Reading an antibody interface on IF-5A

A glutamate sits between an isoleucine and a leucine, a negative charge with greasy neighbours, in a loop of our target, translation initiation factor IF-5A from a Thorarchaeota archaeon. The binder is an antibody Fv. Every structure and binding outcome here is computed, and none is measured.

Target sequence: MMIDDEPCRVISMDKSKPGKHGAAKANIIAVGFFDNRKRNVIMPADRMVDVPVIDKRSATVIADTGENFSLMDSETFETYDIPKPIDQEILSQIELNCSVEVWDVMGRKVITRVKTA

Starting binder: VH: EVQLQESGPSLVKPSQTLSLTCSVTGDSITNVFWSWIRKFPGNKLEYMGYISIRGRASYHPSLKSRISITRDTSKNQYYLQLNSVTTEDTATYYCARGSLDYWGQGTSVTVSS VL: DIVLTQSPATLSVTPGDSVSLSCRASQSIGSLLHWYQQKSHESPRLLIKYASTLQSGIPSRFSGSGSGTDFTLSINSVETEDFGMYFCQQAFTALYTFGGGTKLEIK

Computed backbone of the complex, before any changes:
């Protein structure tokens, strides 16, 4: 879902209805795909929200450039740099020549997992 | 600014073990891959291997039986050990950051009786 | 192993000349080729990454071109500081390999 123009993944949602005629509220906790920051948003439970377009790609890690990894897309063979994942569990699994899943979220890219060999 | 400095012996006898240290300053060695490269007489460069973020090393197949790359993150150093050296291991040895964008000054090692 | 063949082995020029150095790969590597300069008593320096991208801090007289198996490093108007060894490196797969080098020397 989009929160303040930032694509986020919902990690919890609690609905409450404080009375027979009160509007249901949703208490949503979400984490940004790119900044990994938690957001707590309260909104009407029936509100329509924007959903970001996600394109899931496969790529090979070909270099470590210090702040970034250089990847080669498995279908197009396009080479691009991507920031190293903030998640240390993902980061620690990366090796040269390994395959990774990359989510392209509205033109911004993030490594989401290391694929098993 | 990231700086790398190799250290170790300049002369090693055949059959002995070559041990080199790369000291890194200006950045932490965590969360980056680190490499060893050597240049033979005659200007041939060989990529020897690297140590990954989790501390796993990967090696050139021709060296795999006698090479070891390790690190000590508390000292901000990583190491090369090459066992059972011969005169063919005479080279200048370089440490380098992941994508080979930063190199050490190199250390000349001669293997001779 | 991916073999990189550099030619010529030695190139003798006068400062101000423009030159081209060749690197040929034994298989297609796309644009995944880097160029390094190494002067006497110095470590290698990255000049060009991914066949044609100039590394930050490198003079614009350096340029790279090519893809697949044939790659060229060009130096427009060679300066006295440019003399030394030039190596290509494949970045297509670890563990990386290097060409045999081209020596650029003063005529």
């Amino acid at each position: 879902m989009m929160i303040d123009d930032e694509p986020c993944r919902v990690i919890s949602m609690d609905k409450s209805k404080p009375g027979k005629h009160g509007a249901a509220k949703a208490n949503i906790i979400a984490v940004g795909f790119f900044d990994n920051r938690k957001r707590n948003v309260i909104m009407p439970a029936d509100r329509m929200v924007d959903v970001p377009v996600i394109d899931k790609r496969s790529a090979t890690v070909i270099a470590d450039t210090g702040e970034n990894f250089s990847l080669m897309d498995s279908e197009t063979f396009e080479t691009y740099d991507i920031p190293k994942p903030i998640d240390q569990e993902i980061l620690s699994q990366i090796e040269l020549n390994c395959s990774v899943e990359v989510w392209d979220v509205m033109g911004r890219k993030v490594i989401t997992r290391v694929k098993t060999a | 600014e990231v700086q790398l400095q190799e250290s170790g012996p300049s002369l090693v006898k055949p059959s002995q073990t070559l041990s080199l240290t790369c000291s890194v300053t200006g950045d932490s060695i965590t969360n980056v891959f680190w490499s060893w490269i050597r240049k033979f007489p005659g200007n041939k460069l060989e990529y020897m291997g690297y140590i990954s973020i989790r501390g796993r090393a990967s090696y050139h197949p021709s060296l795999k039986s006698r090479i070891s790359i390790t690190r000590d993150t508390s000292k901000n150093q990583y190491y090369l050990q090459l066992n059972s050296v011969t005169t063919e291991d005479t080279a200048t040895y370089y440490c380098a950051r992941g994508s080979l964008d930063y190199w050490g000054q190199g250390t000349s090692v001669t293997v001779s009786s | 192993d991916i073999v990189l063949t550099q030619s010529p082995a030695t190139l003798s020029v006068t400062p101000g000349d423009s030159v081209s150095l060749s690197c040929r790969a034994s298989q297609s590597i796309g644009s995944l080729l880097h160029w390094y300069q190494q002067k006497s008593h110095e470590s290698p320096r990255l000049l060009i990454k991914y066949a044609s991208t100039l590394q930050s801090g490198i003079p614009s007289r350096f340029s790279g071109s090519g893809s697949g198996t044939d790659f060229t490093l060009s130096i427009n108007s060679v300066e006295t500081e440019d003399f030394g060894m030039y190596f290509c490196q494949q970045a297509f797969t670890a563990l990386y390999t290097f060409g045999g080098g081209t020596k650029l020397e003063i005529k």

H: and L: mark the binder's heavy and light chains, and residues without a prefix are the target's. Numbering is sequential along each chain. Each candidate is built from the best design so far, the incumbent, and compared with it.

Problem. H:R97 grazes T65 and G66, L:F92 rests on M72, and L:A94 lies against L96 while its backbone hydrogen-bonds to N97. What follows from R to H at position H:97, F to Y at L:92 and A to T at L:94?

Solution. The candidate scores far below the incumbent and has no reliable pose. Branched threonine may crowd L96, though any of the swaps could be responsible.

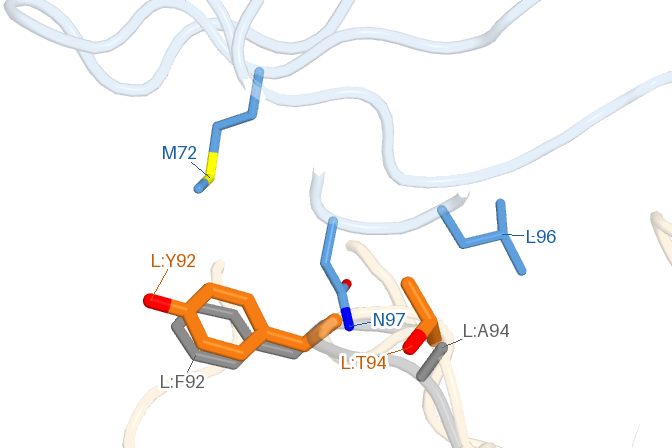
The swaps at L:92 and L:94 are overlaid on the earlier pose near M72, L96 and N97, with old side chains gray, new ones orange and target residues blue. The close-ups each come from a single predicted structure, whose polar contacts are dashed; the text follows the consensus of the predictions, so the two can differ.

Problem. H:N31 bonds to K84 through its backbone and touches L91. H:Y50 hydrogen-bonds to E95 and the L96 backbone and leans on L96. H:R97 skims T65 and G66, and H:G98 skims D64. What about N to L at position H:31, Y to R at H:50, R to Q at H:97 and G to H at H:98?

Solution. The predicted loss is large, with no dependable placement. Arginine might suit E95, but it is probably a poor substitute for a ring against L96.

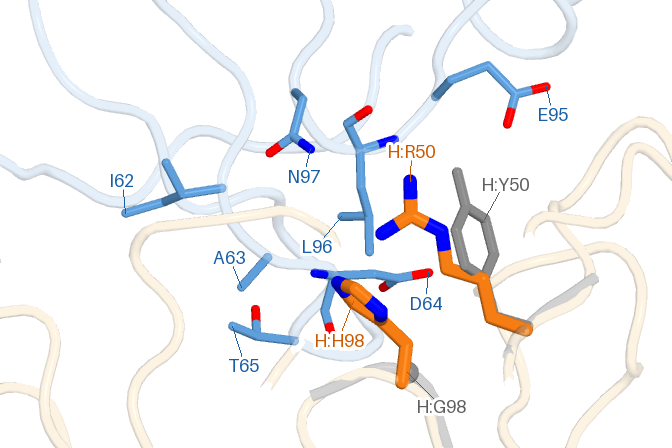
The swaps at H:50 and H:98 are overlaid on the earlier pose near D64, E95 and L96.

Problem. In the second heavy-chain loop, H:I53 contacts L91 and H:S58 just reaches E95. How do I to L at position H:53 and S to H at H:58 fare?

Solution. Computed binding goes up, and both swaps carry forward. Leucine keeps the L91 contact, while histidine lies against E95 and hydrogen-bonds to it. H:V32 now meets D64, and the E95 salt bridge passes from H:R54 to H:R56. Either histidine's reach or leucine's shape could explain the gain.

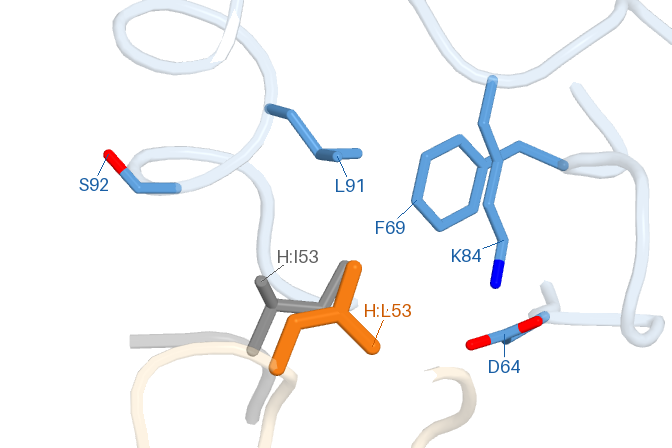
I to L at H:53 is shown near F69, K84 and L91.

Problem. H:N31 has its backbone bond to K84, H:S52 and H:H58 hydrogen-bond to E95, and H:R54 touches S92. What comes of N to S at position H:31, S to G at H:52, R to G at H:54 and H to S at H:58?

Solution. The candidate scores about level, so the incumbent stays. Serine preserves the K84 bond, while the other positions lose most or all of their contact. Those hydrogen bonds to E95 therefore seem dispensable, unless another swap compensates.

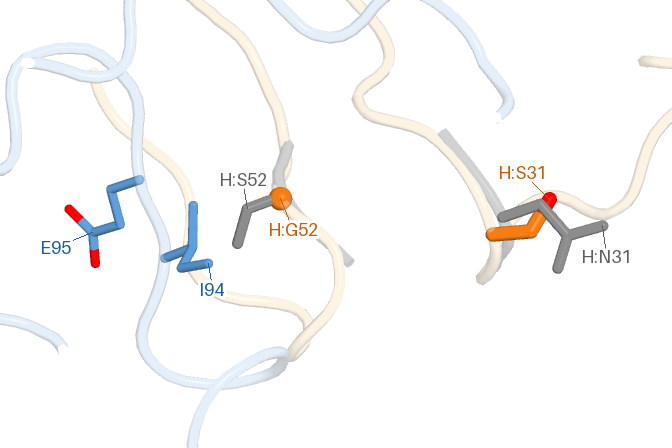
The swaps at H:31 and H:52 are shown with I94 and E95.

Problem. H:N31 bonds to K84 and H:R56 pairs with E95, while H:W34 and H:D101 have no lasting target contact. What happens with N to S at position H:31, W to R at H:34, R to K at H:56 and D to E at H:101?

Solution. The set is predicted to improve binding and joins the incumbent. The K84 bond persists, H:R34 stays clear of the target, H:K56 only brushes E95, and H:E101 brushes T65. H:S52 loses its E95 bond and H:S99 its packing against T65. These contacts do not explain the gain.

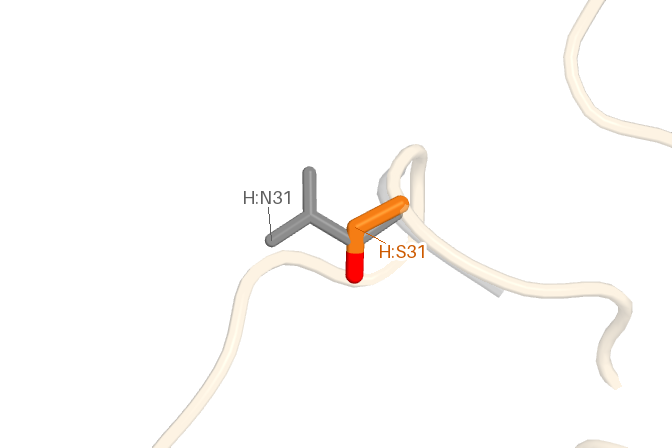
N to S at H:31 is shown, with no target residue near enough to draw.

Problem. L:Y50 hydrogen-bonds to S70, and L:A94 sits against L96 with its backbone bonded to N97. What do Y to L at position L:50 and A to L at L:94 do?

Solution. Computed binding goes down sharply, and no pose is trustworthy. Leucine lacks a hydroxyl for S70 and may be too bulky beside L96.

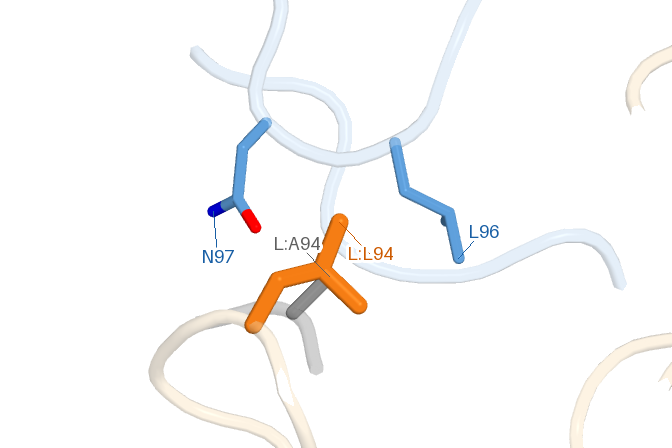
A to L at L:94 is shown beside L96 and N97.

Problem. H:F33 nestles among D64, F69, I94, E95 and L96, its backbone bonded to D64, and H:L53 touches L91. What is the effect of F to L at position H:33 and L to I at H:53?

Solution. The pair is predicted to weaken binding greatly, leaving the pose uncertain. The starting design accommodates isoleucine at H:53, so suspicion falls on losing the flat ring at H:33.

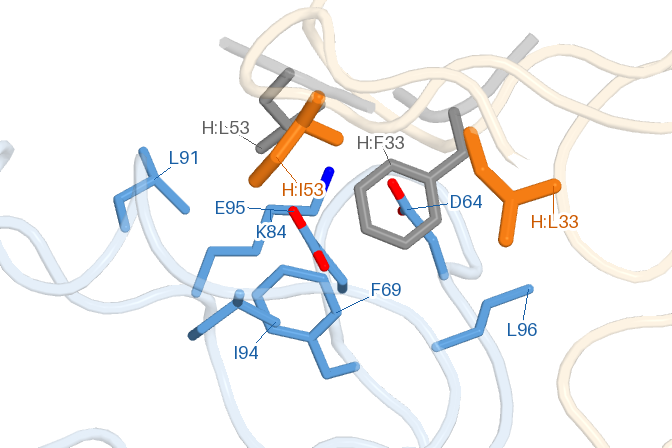
The swaps at H:33 and H:53 are overlaid on the earlier pose near F69, L91, I94 and L96.

Problem. H:F33 occupies that same pocket, and H:S52 skims I94 and E95. How about F to W at position H:33 with S to V at H:52?

Solution. This scores far below the incumbent, without a credible pose. Tryptophan is aromatic but may be too large for the pocket, and valine could add crowding.

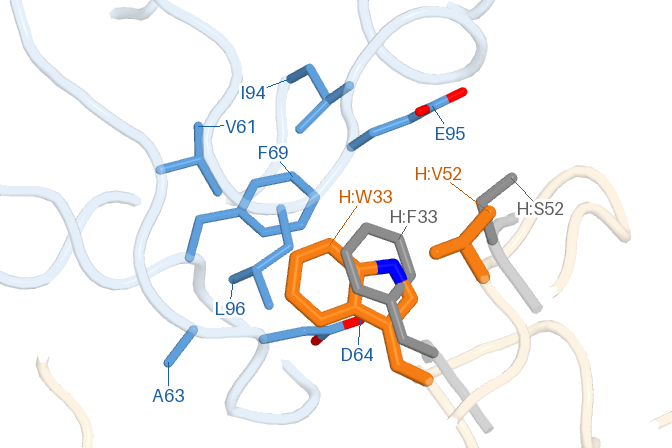
The swaps at H:33 and H:52 are shown with D64, F69, I94 and L96.

Problem. In the incumbent, H:R54 touches S92 and again pairs with E95, L:G30 has no regular partner, and L:A91 grazes I62. What follows from R to G at position H:54, G to L at L:30 and A to G at L:91?

Solution. The result is a predicted gain, and all three carry forward. L:L30 settles against M72 and F77, while the glycines only brush S92 and I62. Covering that hydrophobic patch plausibly outweighs the lost salt bridge, though the leucine is not tested alone.

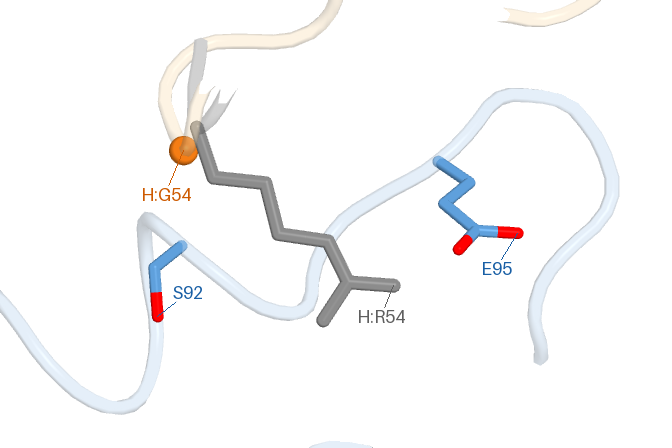
R to G at H:54 is shown near S92 and E95.

Problem. H:S99 bonds backbone to backbone with D64, and L:G91 lies at the edge of I62. What about S to G at position H:99 and G to L at L:91?

Solution. Computed binding is essentially unchanged, and the incumbent stands. Glycine keeps the D64 bond, which needs no side chain. Leucine merely skims I62 and A63, so it probably buries little.

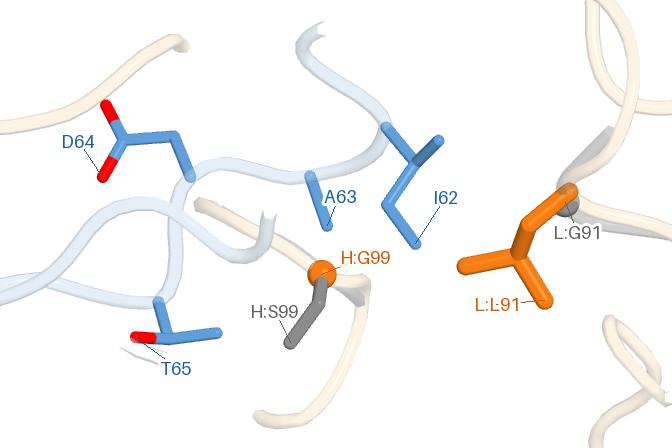
The swaps at H:99 and L:91 are shown near I62, A63 and D64.

Problem. H:F33 fills its pocket, H:G54 grazes S92, L:L30 covers M72 and F77, and L:A94 adjoins L96 and N97. What comes of F to V at position H:33, G to P at H:54, L to M at L:30 and A to L at L:94?

Solution. The swaps are predicted to impair binding severely, and no firm pose emerges. Valine may underfill the pocket while leucine crowds L96 and N97, but the effects cannot be separated.

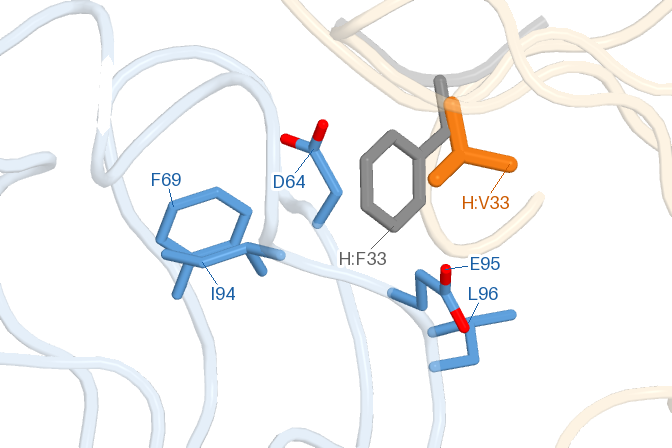
F to V at H:33 is overlaid on the earlier pose among F69, I94 and L96.

Problem. H:F33 spans D64, F69 and I94 through L96, while L:G91 hardly reaches I62. How do F to M at position H:33 and G to T at L:91 fare?

Solution. A large predicted loss results. Methionine keeps D64 and L96 but lets go of F69, I94 and E95, and threonine still only grazes I62. H:H58 gains a hydrogen bond to E95 as H:K56 loses the incumbent's salt bridge there. Since L:91 accepts alanine, glycine and leucine, incomplete filling at H:33 is the likelier cause.

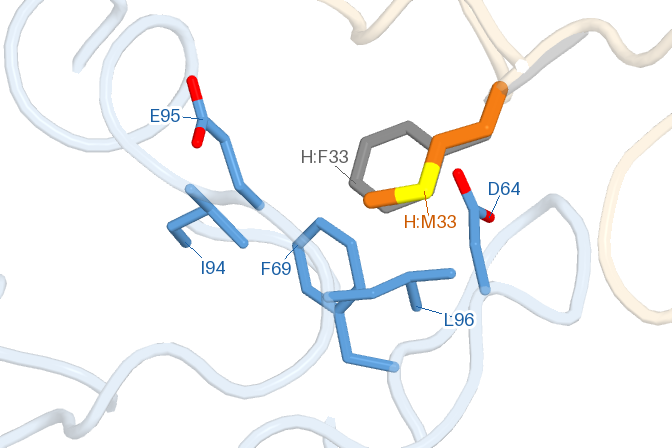
F to M at H:33 is shown among D64, F69, I94 and L96.

Problem. H:Y50 leans on L96 and bonds to its backbone, H:G98 skims D64, and the L:F92 backbone now bonds to N97. What happens with Y to T at position H:50, G to A at H:98 and F to Q at L:92?

Solution. Computed binding goes down steeply. Threonine touches L96 without the bond, and glutamine loses N97, only brushing I62 and M72. L:L30 leaves M72 and L:L32 leaves I62. Alanine now presses on D64, and other contacts shift around D64 and E95, but apparently cannot make up for the two rings.

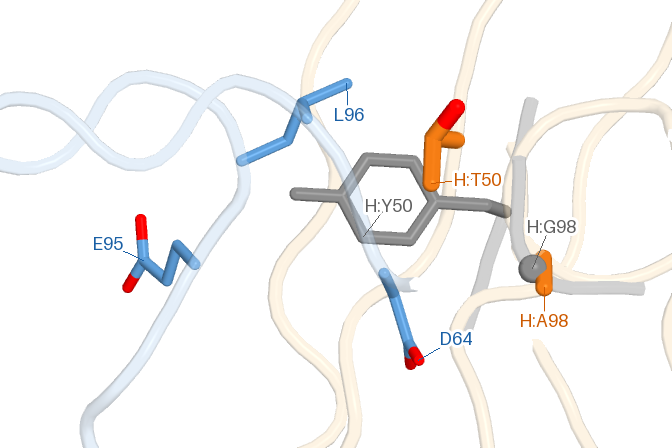
The swaps at H:50 and H:98 are shown with D64, E95 and L96.

Problem. H:F33 sits in its pocket, L:L32 and L:Y50 flank I62, and the tyrosine bonds to S70. What do F to R at position H:33, L to Y at L:32 and Y to D at L:50 do?

Solution. The candidate falls far below the incumbent's score and cannot be placed reliably. Putting charges against F69 and I62 probably sheds water without enough compensation.

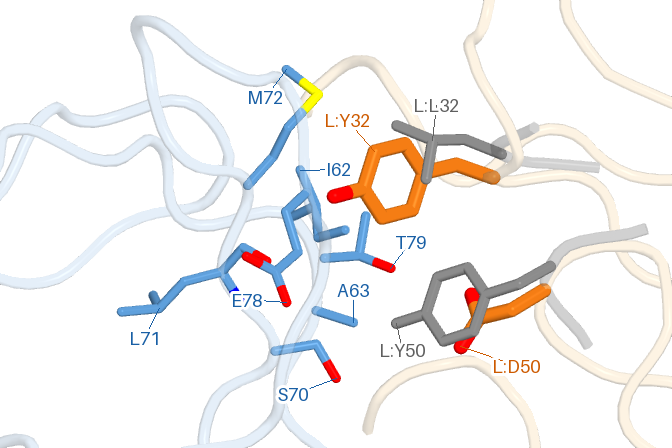
The swaps at L:32 and L:50 are overlaid on the earlier pose near I62, S70 and T79.

Problem. H:Y50 and L:Y96 both rest on L96, and they hydrogen-bond to the backbones of L96 and I62 respectively. What about Y to V at position H:50 and Y to T at L:96?

Solution. Binding is predicted to weaken greatly. Neither replacement holds a target contact, L:L30 slips off M72, and L:A94 loses its N97 bond. Short side chains seem unable to span the gap as the tyrosines do.

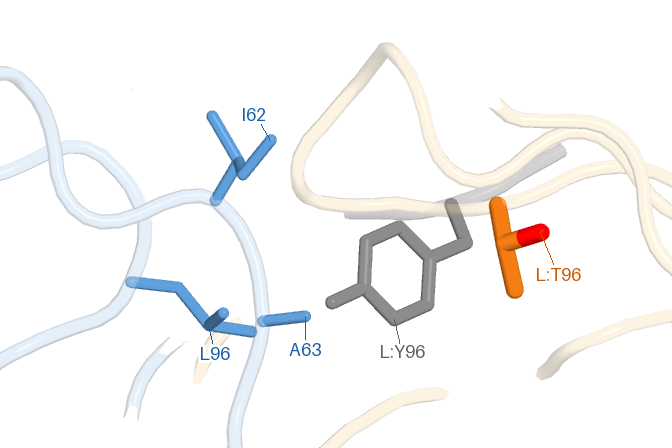
Y to T at L:96 is shown near I62, A63 and L96.

Problem. H:F33 lies in the F69 pocket, H:S99 bonds to the D64 backbone, and L:Y50 engages I62 and S70. What follows from F to T at position H:33, S to G at H:99 and Y to E at L:50?

Solution. The predicted loss is heavy, with no settled pose. Glycine at H:99 is tolerated in an earlier candidate, which points to the lost aromatic side chains.

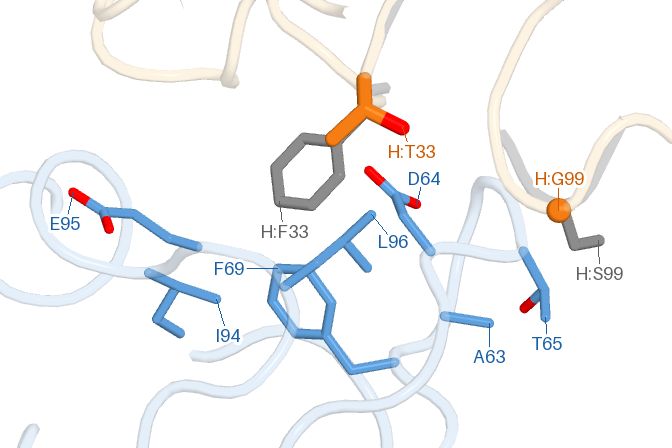
The swaps at H:33 and H:99 are overlaid on the earlier pose near D64, F69 and L96.

Problem. H:G54 grazes S92, L:G91 grazes I62, and L:Y96 links L96 to the I62 backbone. How do G to Q at position H:54, G to W at L:91 and Y to V at L:96 fare?

Solution. This candidate scores far below the incumbent and lacks a convincing pose. Valine cannot supply tyrosine's hydrogen bond, and tryptophan may overfill the space beside I62.

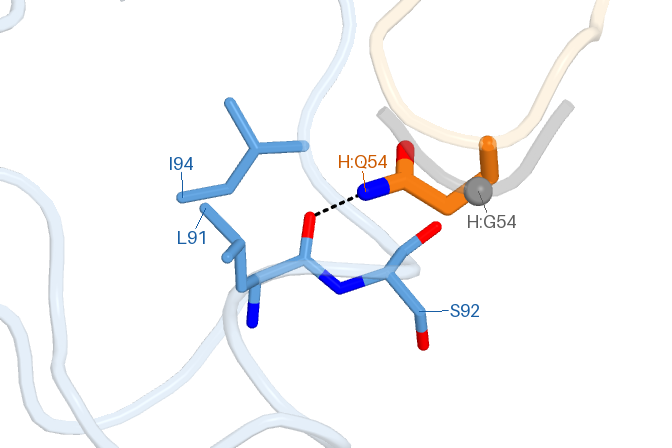
G to Q at H:54 is shown near L91, S92 and I94.

The incumbent is thus the best design overall. Relative to the start it carries H:S31, H:R34, H:L53, H:G54, H:K56, H:H58, H:E101, L:L30 and L:G91. Its predicted binding is far better, and its modelled interface is moderately confident.

Final binder: VH: EVQLQESGPSLVKPSQTLSLTCSVTGDSITSVFRSWIRKFPGNKLEYMGYISLGGKAHYHPSLKSRISITRDTSKNQYYLQLNSVTTEDTATYYCARGSLEYWGQGTSVTVSS VL: DIVLTQSPATLSVTPGDSVSLSCRASQSILSLLHWYQQKSHESPRLLIKYASTLQSGIPSRFSGSGSGTDFTLSINSVETEDFGMYFCQQGFTALYTFGGGTKLEIK

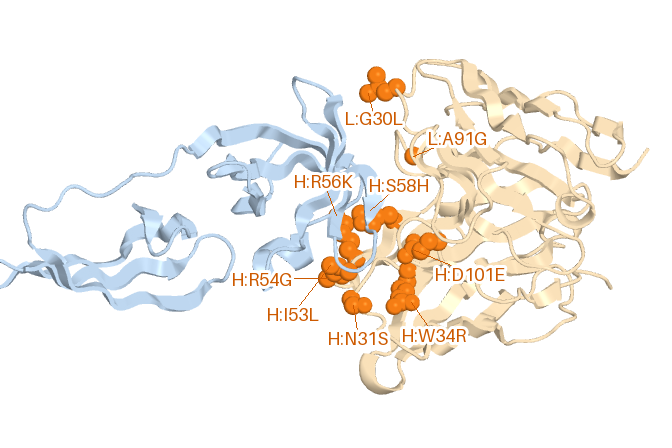
The whole final complex shows the target in pale blue, the binder in pale orange and side chains that differ from the start as orange spheres.

Although no swap is tested alone, the predictions favor phenylalanine at H:33, in the pocket lined by F69, I94 and L96. They favor tyrosines at H:50, L:50 and L:96, whose rings cover L96 and I62 while their hydroxyls reach S70 and the target backbone. Leucines suit L:30 against M72 and F77, L:32 against I62 and H:53 against L91. Backbone bonds to D64, K84 and N97 complete the fit, with alanine preferred at L:94 and room for variation at H:31 and H:99. E95 accepts changing partners, finally H:K56 and H:H58. The predictions argue against resizing H:33, shortening those tyrosines, enlarging L:94 or putting charge on the hydrophobic patches.